The target is a dehydrogenase from Kocuria.

Target sequence: MAFLRDYRAARRDEAELGLGVWRRAHDRFRRGLDRFHQILESLPDTSLAQSVVPTANALADLLPEVRAVCAAAQRTAPSRSYDIPASPGGYLNDVHRELSRAGNAMAQAAEALTMARFMRADDESAAHRLDAVVRRAEAVREHVERAGELLQRG

Starting binder: MSSLSKEKLAEVIDAMIEMVIFFLDLFDDYDDDDDNGGDDDDSNDDETDDAVDALQQLIQDFAIFIQELQQQ

Predicted complex (target, then binder):
């Protein structure tokens, strides 16, 4: 059944996001989120994993926001290529760059979580690594919000 | 000096390699072979620079992390 759900999801993504740069930006963010969840699910310490759940939920809540930005950008400037469509003042380039930076920050959050796996469960250093996960997750949120603001102003 | 076992070091290095491969896969989605319009000040170069900077930071963070584990 997962195959049929993936097929239907891909059809909806094509309809809303197109087959170009805005679809790619959305799917890149989704892959980063999937990697973060994969690492979280692999953590051996249940208490450590439970402490990350609020951050993981906050990151997951950003995916619909990224989708909304990409769908609106696709409606405004449809794309069928990897090139960012031309726009007054380059505002779509700015939108895309913030989405790219959100993806980079997501990868950095996943890295911080990976490092926490190697800490002792009751080590104060584990709390420090979890704080790094939170900081990187806030950077993801900030970039997604900025992308949305830039799109609205354009 | 606290000793980092060969097995734990290998696990950390494997995790680093997996993160680098994952990041490069995301980075490869920036296909700049499309020379659309021949614009030399294309903003895709800025995103490539951002990605390289983030990758360099990932690698540096792992190196520092390995040092910290060796000091435990």
């Amino acid at each position: 059944m997962a195959f049929l759900r993936d097929y239907r999801a891909a059809r909806r993504d094509e309809a809303e996001l197109g087959l170009g740069v805005w679809r790619r930006a959305h799917d890149r963010f989704r892959r980063g989120l999937d990697r973060f969840h994969q690492i979280l699910e692999s953590l051996p310490d249940t208490s450590l994993a439970q402490s990350v759940v609020p951050t993981a939920n906050a990151l997951a809540d950003l995916l619909p926001e990224v989708r909304a930005v990409c769908a609106a950008a696709q409606r405004t400037a449809p794309s069928r290529s990897y090139d960012i469509p031309a726009s007054p003042g380059g505002y779509l380039n700015d939108v895309h760059r913030e989405l790219s930076r959100a993806g980079n920050a997501m990868a950095q959050a996943a890295e911080a979580l990976t490092m926490a796996r190697f800490m002792r469960a009751d080590d104060e250093s584990a709390a420090h690594r979890l704080d790094a996960v939170v900081r990187r997750a806030e950077a993801v949120r900030e970039h997604v919000e900025r992308a949305g603001e830039l799109l609205q102003r354009g | 000096m606290s000793s980092l076992s060969k097995e734990k070091l290998a696990e950390v290095i494997d995790a680093m390699i997996e993160m680098v491969i994952f990041f490069l896969d995301l980075f490869d989605d920036y296909d700049d072979d499309d020379d659309n319009g021949g614009d030399d000040d294309d903003s895709n170069d800025d995103e490539t620079d951002d990605a390289v900077d983030a990758l360099q930071q990932l690698i540096q963070d792992f190196a520092i992390f390995i040092q910290e584990l060796q000091q435990q």

Every structure here is predicted, and every binding outcome is computed from those models rather than measured.

## Trial 1: positions 15, 22, 31, 68

The binder substitutions are A to R at position 15, F to K at 22, D to G at 31 and E to H at 68. On the target, the old residues respectively touch F118, cover R31, G32 and R35, contact Y82, and pair with R129. Predicted affinity falls sharply, so the starting binder remains the working design. The variant cannot be placed reliably, leaving no contacts to interpret, though added positive charge may suit this arginine-rich surface poorly.

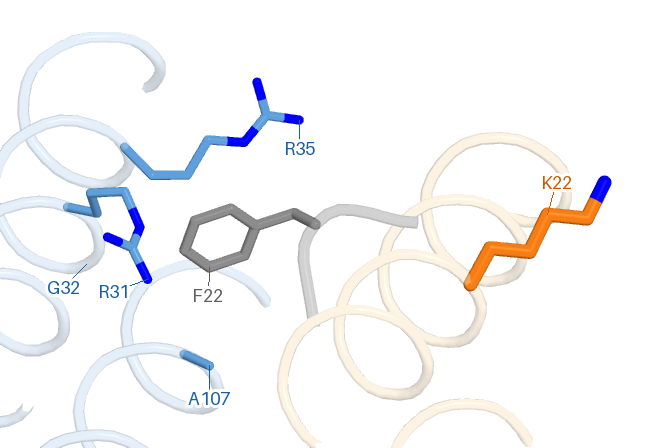
F to K at position 22, overlaid on the earlier pose, with the old side chain gray, the new one orange and target R31, G32, R35 and A107 blue. Dashes in these pictures mark polar contacts in a single prediction; the description keeps to bonds found in a majority of the models.

## Trial 2: positions 23, 57, 58, 72

This trial combines F to L at position 23, Q to I at 57, L to I at 58 and Q to N at 72. Binder F23 rests on target N104 and A107, and L58 on target E111; both glutamines only graze the surface. The calculation disfavors the variant. Binder I58 adds target A107 and Q108, but L23 loses target N104, so the smaller side chain at 23 may contribute.

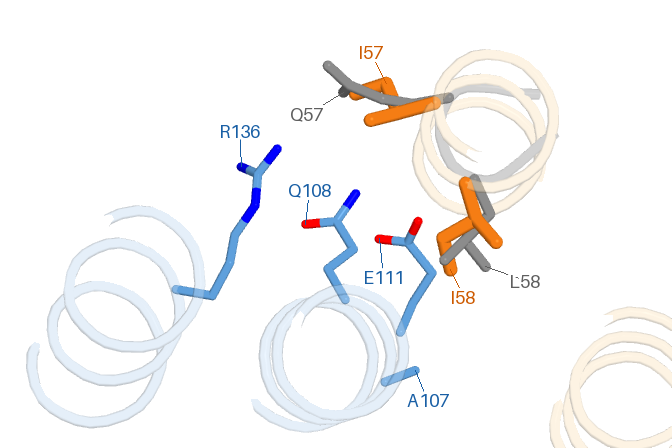
L to I at position 58 and Q to I at 57, near target A107, Q108, E111 and R136.

## Trial 3: position 72

Q to S at position 72 alters the binder's last residue, which brushes target M119 and D123. Predicted affinity is essentially unchanged. Serine makes no lasting contact, suggesting the original ones matter little.

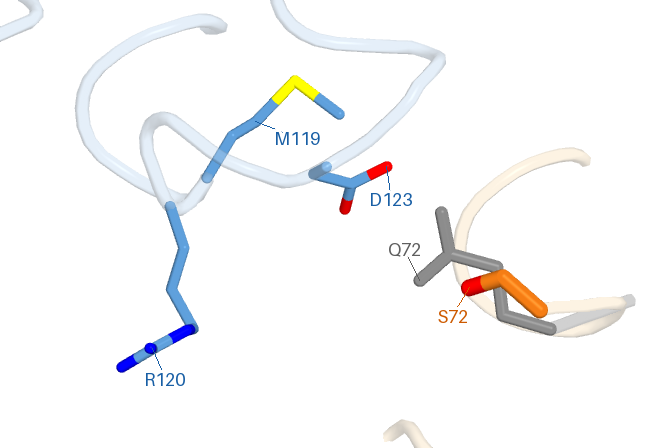
Q to S at position 72, beside target M119, R120 and D123.

## Trial 4: positions 30, 36, 47, 61

Here we have Y to S at position 30, N to R at 36, E to D at 47 and D to E at 61. The most engaged old residue, E47, hydrogen-bonds to target H96 and lies against target R97 and S100. The result is expected to be a weaker binder. D47 keeps only the hydrogen bond, perhaps because it is too short to pack, though its effect isn't isolated.

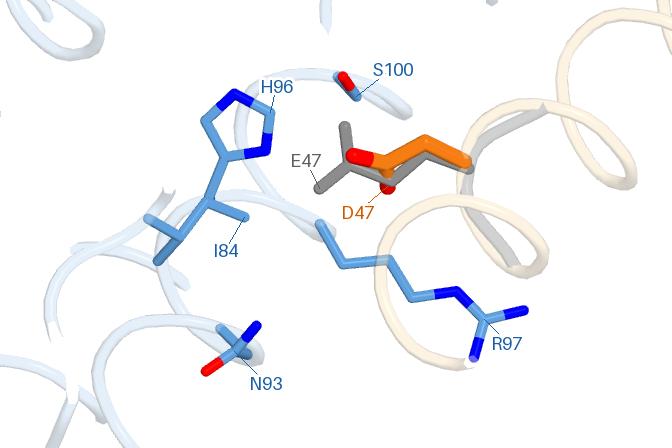
E to D at position 47, with target H96, R97 and S100.

## Trial 5: positions 11, 15, 34, 72

The substitutions are E to N at position 11, A to K at 15, D to E at 34 and Q to R at 72. Binder E11 and A15, in helix 1, both touch target F118. Predicted affinity is lower. Both contacts survive and R72 pairs with target D123, but K15 sits near target R117, a possible source of repulsion.

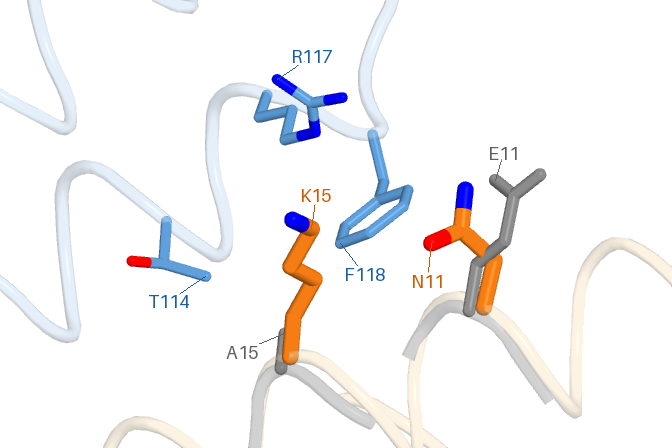
A to K at position 15 and E to N at 11, near target T114, R117 and F118.

## Trial 6: positions 2, 11, 26, 47

Next come S to G at position 2, E to K at 11, L to I at 26 and E to M at 47. Binder L26 leans on target R28 and R31, while E47 bonds to target H96. Predicted affinity falls steeply. M47 lacks that hydrogen bond, I26 loses target R31, and binder E18 loses its salt bridge to target R35. Any of these could contribute.

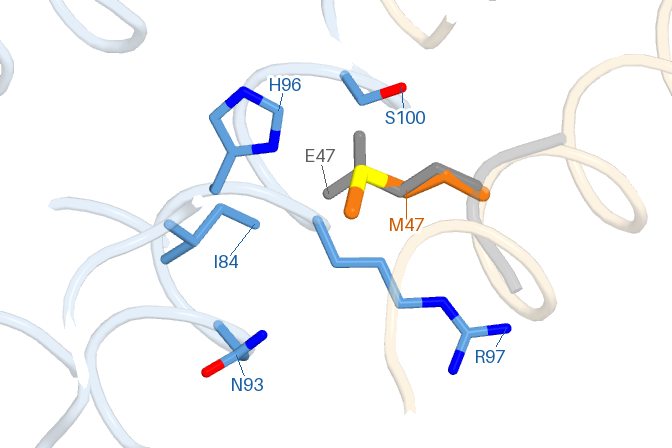
E to M at position 47, beside target H96, R97 and S100.

## Trial 7: position 30

Y to H at position 30 replaces a residue with no consistent target contact. The calculation shows no real preference. H30 meets target Y82 as binder D31 lets go of it, possibly an even trade.

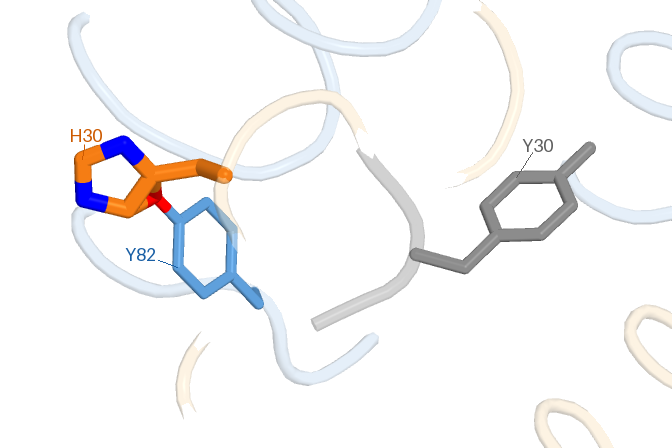
Y to H at position 30 near target Y82, with the old binder overlaid on the new pose.

## Trial 8: position 47

E to K at position 47 changes only the helix 2 residue facing target H96, R97 and S100. Predicted affinity falls. Lysine hydrogen-bonds to target N93 and H96 but no longer touches S100. The likely problem is a positive charge beside target R97, where glutamate is complementary.

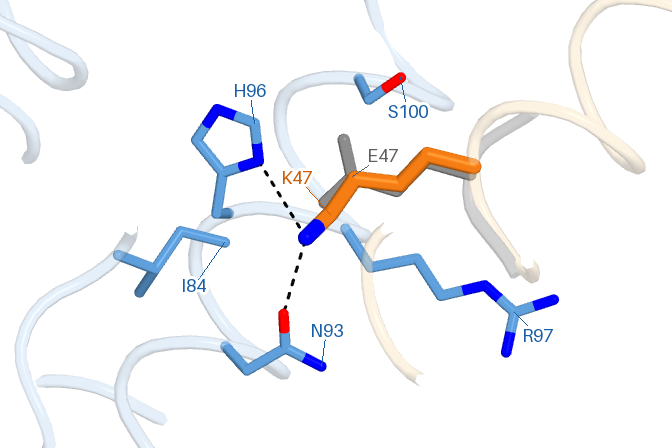
E to K at position 47, with target N93, H96, R97 and S100.

## Trial 9: positions 23, 36, 46, 57

This set is F to Y at position 23, N to Y at 36, D to R at 46 and Q to F at 57. Binder D46 forms a salt bridge with target R97, and F23 touches target N104 and A107. Predicted affinity holds level, and the working design is still the original. R46 pairs with target D94 but remains near the like-charged R97, Y23 hydrogen-bonds to target N104, and F57 settles against target Q108 and R136. Gains and losses may cancel.

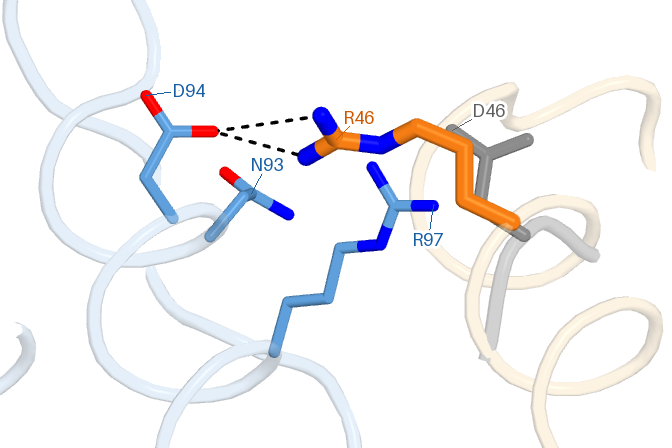
D to R at position 46, among target N93, D94 and R97.

## Trial 10: position 19

M to N at position 19 replaces a helix 1 side chain lying against target A110 and E111. Predicted affinity rises, and this becomes the working design. N19 hydrogen-bonds to target R35 and T114, while binder M16 gains contact with target T114 and M115. A small amide probably suits these polar neighbors better than methionine, enough to offset contacts lost by binder K8 and F62.

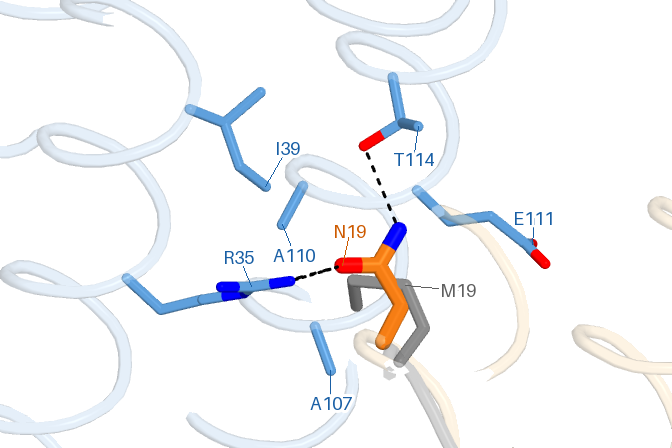
M to N at position 19, with target R35, A110, E111 and T114.

## Trial 11: position 29

D to F at position 29 removes an aspartate that, in the new working design, only skims target R24. Predicted affinity hardly moves. The ring finds no stable partner, so there seems little for it to gain here.

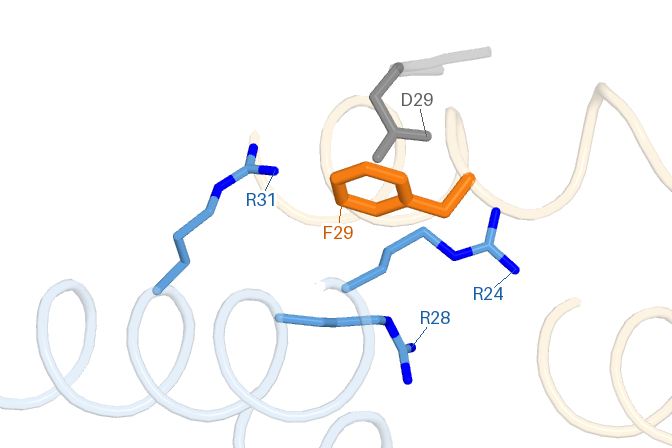
D to F at position 29 near target R24, R28 and R31, with the old binder overlaid on the new pose.

## Trial 12: position 43

S to Y at position 43 replaces a serine hydrogen-bonded to target N93. The variant is expected to bind about equally well. Tyrosine gives up the bond and rests against target I84 and N93, apparently a fair exchange.

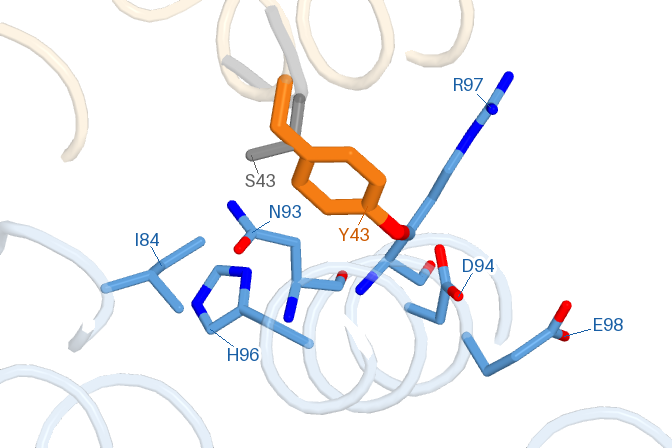
S to Y at position 43, beside target I84 and N93.

## Trial 13: positions 21, 22, 61, 64

The substitutions are I to E at position 21, F to S at 22, D to G at 61 and I to E at 64. Binder F22 covers target R31, G32 and R35, while D61 pairs with target R136 but sits near the acidic target E111. Neither isoleucine makes steady contact. The calculation favors this variant, and all four substitutions enter the working design.

S22 still touches target R35, binder L26 gains target R28, and binder L58 gains target A107. Glycine may relieve repulsion from target E111, and the new glutamates, though unengaged, may complement the target's positive charge from a distance. No single substitution can take the credit.

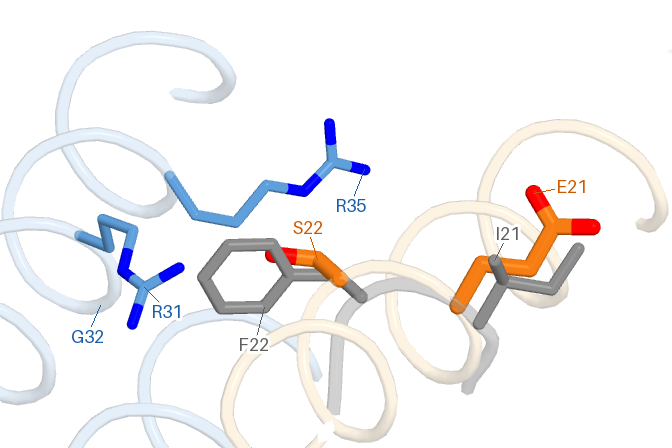
F to S at position 22 and I to E at 21, with target R31, G32 and R35.

## Trial 14: position 46

D to L at position 46 replaces the aspartate paired with target R97. Predicted affinity stays about the same. Leucine still lies against that arginine, suggesting this salt bridge is dispensable.

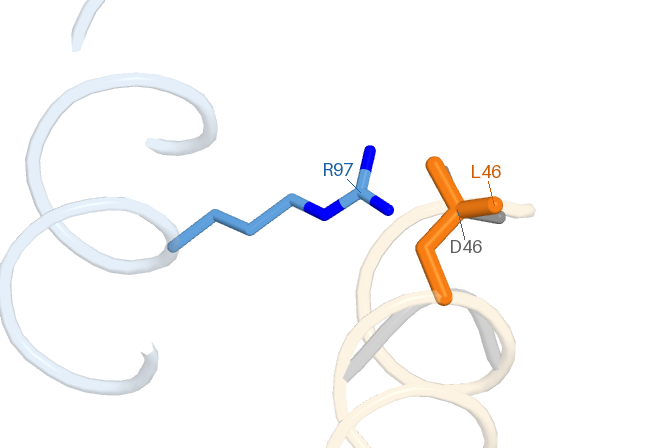
D to L at position 46, next to target R97.

## Trial 15: position 65

F to Y at position 65 adds a hydroxyl to a helix 2 ring nestled among target M115, F118 and M119. Predicted affinity is far lower. Y65 keeps the methionines but loses target F118, and binder M16 and L58 also shed contacts. This hydrophobic patch probably cannot accommodate the hydroxyl without disturbing the fit.

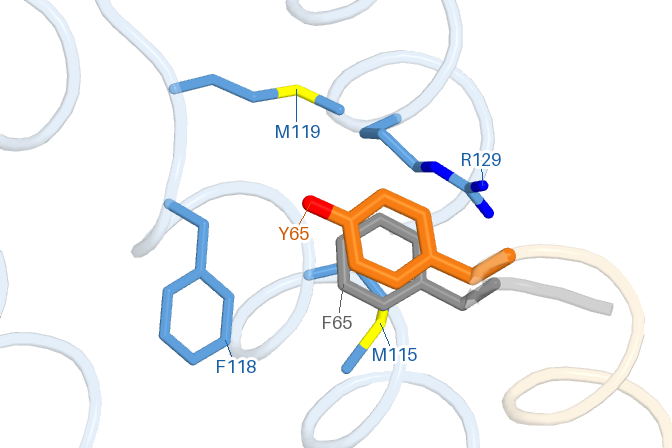
F to Y at position 65, with target M115, F118, M119 and R129.

## Trial 16: positions 12, 18, 26, 30

This trial makes V to E at position 12, E to D at 18, L to Q at 26 and Y to E at 30. On the target, the old residues respectively touch F118, pair with R35, lie along R28 and R31, and contact R24. The variant is expected to be a much weaker binder. D18 loses the salt bridge, Q26 bonds to target R28 but leaves R31, and E30 disengages. E12 also puts a charge against target F118, so several causes are plausible.

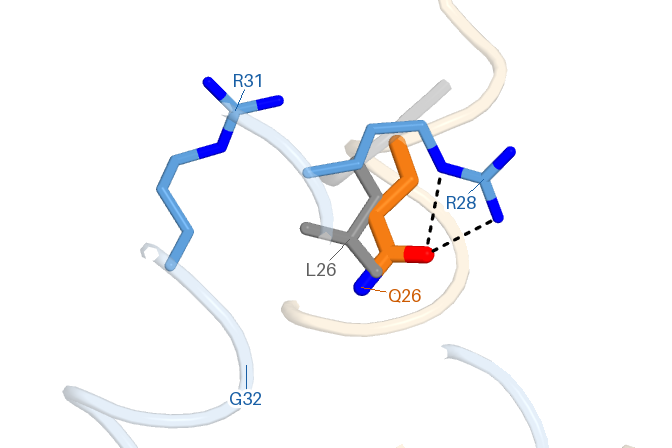
L to Q at position 26, near target R28, R31 and G32.

## Trial 17: position 62

F to R at position 62 replaces a ring now only lightly touching target E111 and M115. The calculation strongly disfavors it. R62 forms a salt bridge with target E111, but binder M16 loses target E111 and T114, and binder F27 loses target R28. The phenylalanine may support neighboring side chains in a way arginine cannot.

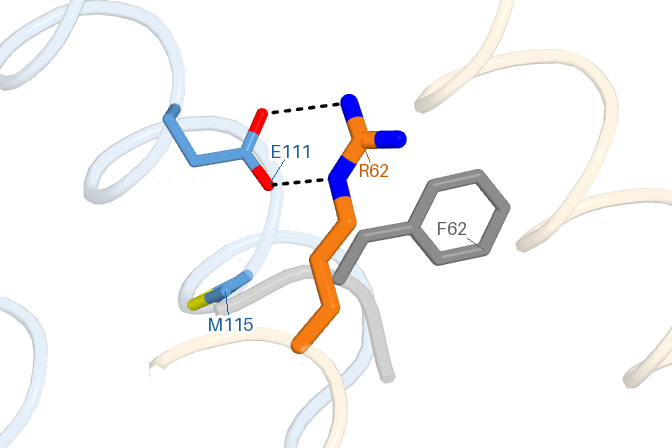
F to R at position 62, beside target E111 and M115.

## Trial 18: positions 46, 47, 61, 65

Here the substitutions are D to N at position 46, E to F at 47, G to E at 61 and F to Y at 65. Binder D46 and E47 engage target R97 and H96, G61 makes only glancing contact, and F65 occupies the hydrophobic patch. Predicted affinity falls a long way. F47 loses target H96, Y65 retains only target M115, and E61 pairs with target R136 while approaching the like-charged E111. Given trial 15, the tyrosine alone could account for a large drop.

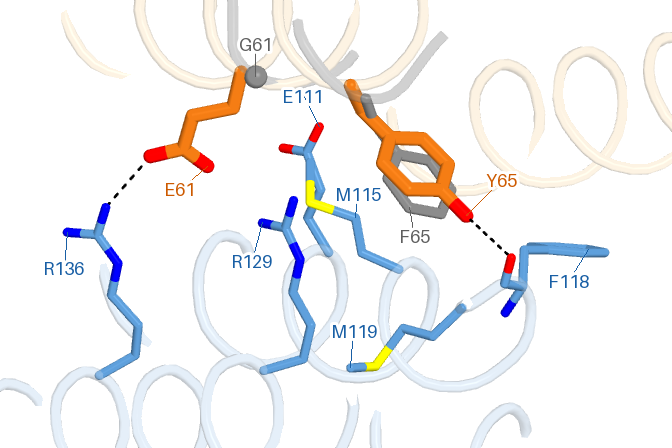
F to Y at position 65 and G to E at 61, with target E111, M115, F118, M119 and R136.

## What this target wants

The best design overall comes from trial 13, carrying M to N at position 19, I to E at 21, F to S at 22, D to G at 61 and I to E at 64. Its interface is confidently modelled, and its predicted affinity is higher than the starting binder's.

Final binder: MSSLSKEKLAEVIDAMIENVESFLDLFDDYDDDDDNGGDDDDSNDDETDDAVDALQQLIQGFAEFIQELQQQ

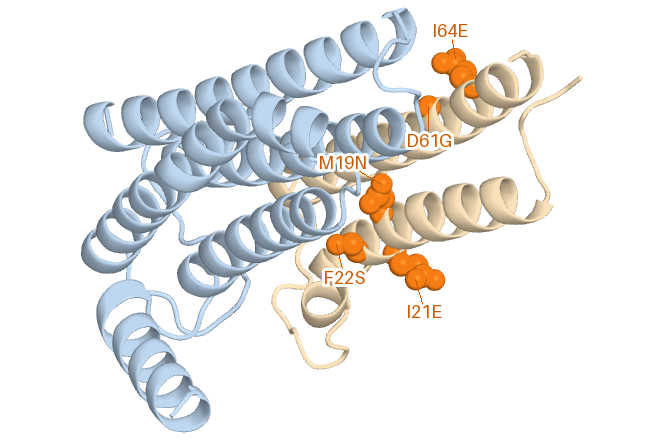
The final complex, with the target pale blue, the binder pale orange and the substituted side chains as orange spheres.

The predictions favor nonpolar side chains around target M115, F118 and M119, supplied by binder V12, A15, M16 and especially F65, with F62 kept nearby. At binder position 19 they prefer a small amide that bonds to target R35 and T114. Binder F23 and L58 cover target A107, and L26 lies along target R28 and R31.

Facing the target's basic residues, the favored design keeps acids at positions 18, 47, 50 and 68. The evidence is best for glutamate at 47, whereas positions 29 and 46 tolerate losing their charge.

The calculations argue against tyrosine at binder position 65, arginine at 62 and lysine at 47. Less certainly, since these come in combinations, they also disfavor positive residues at 15 and shorter acids at 18 or 47. A new salt bridge is no guarantee of higher predicted affinity, particularly when nearby packing is lost.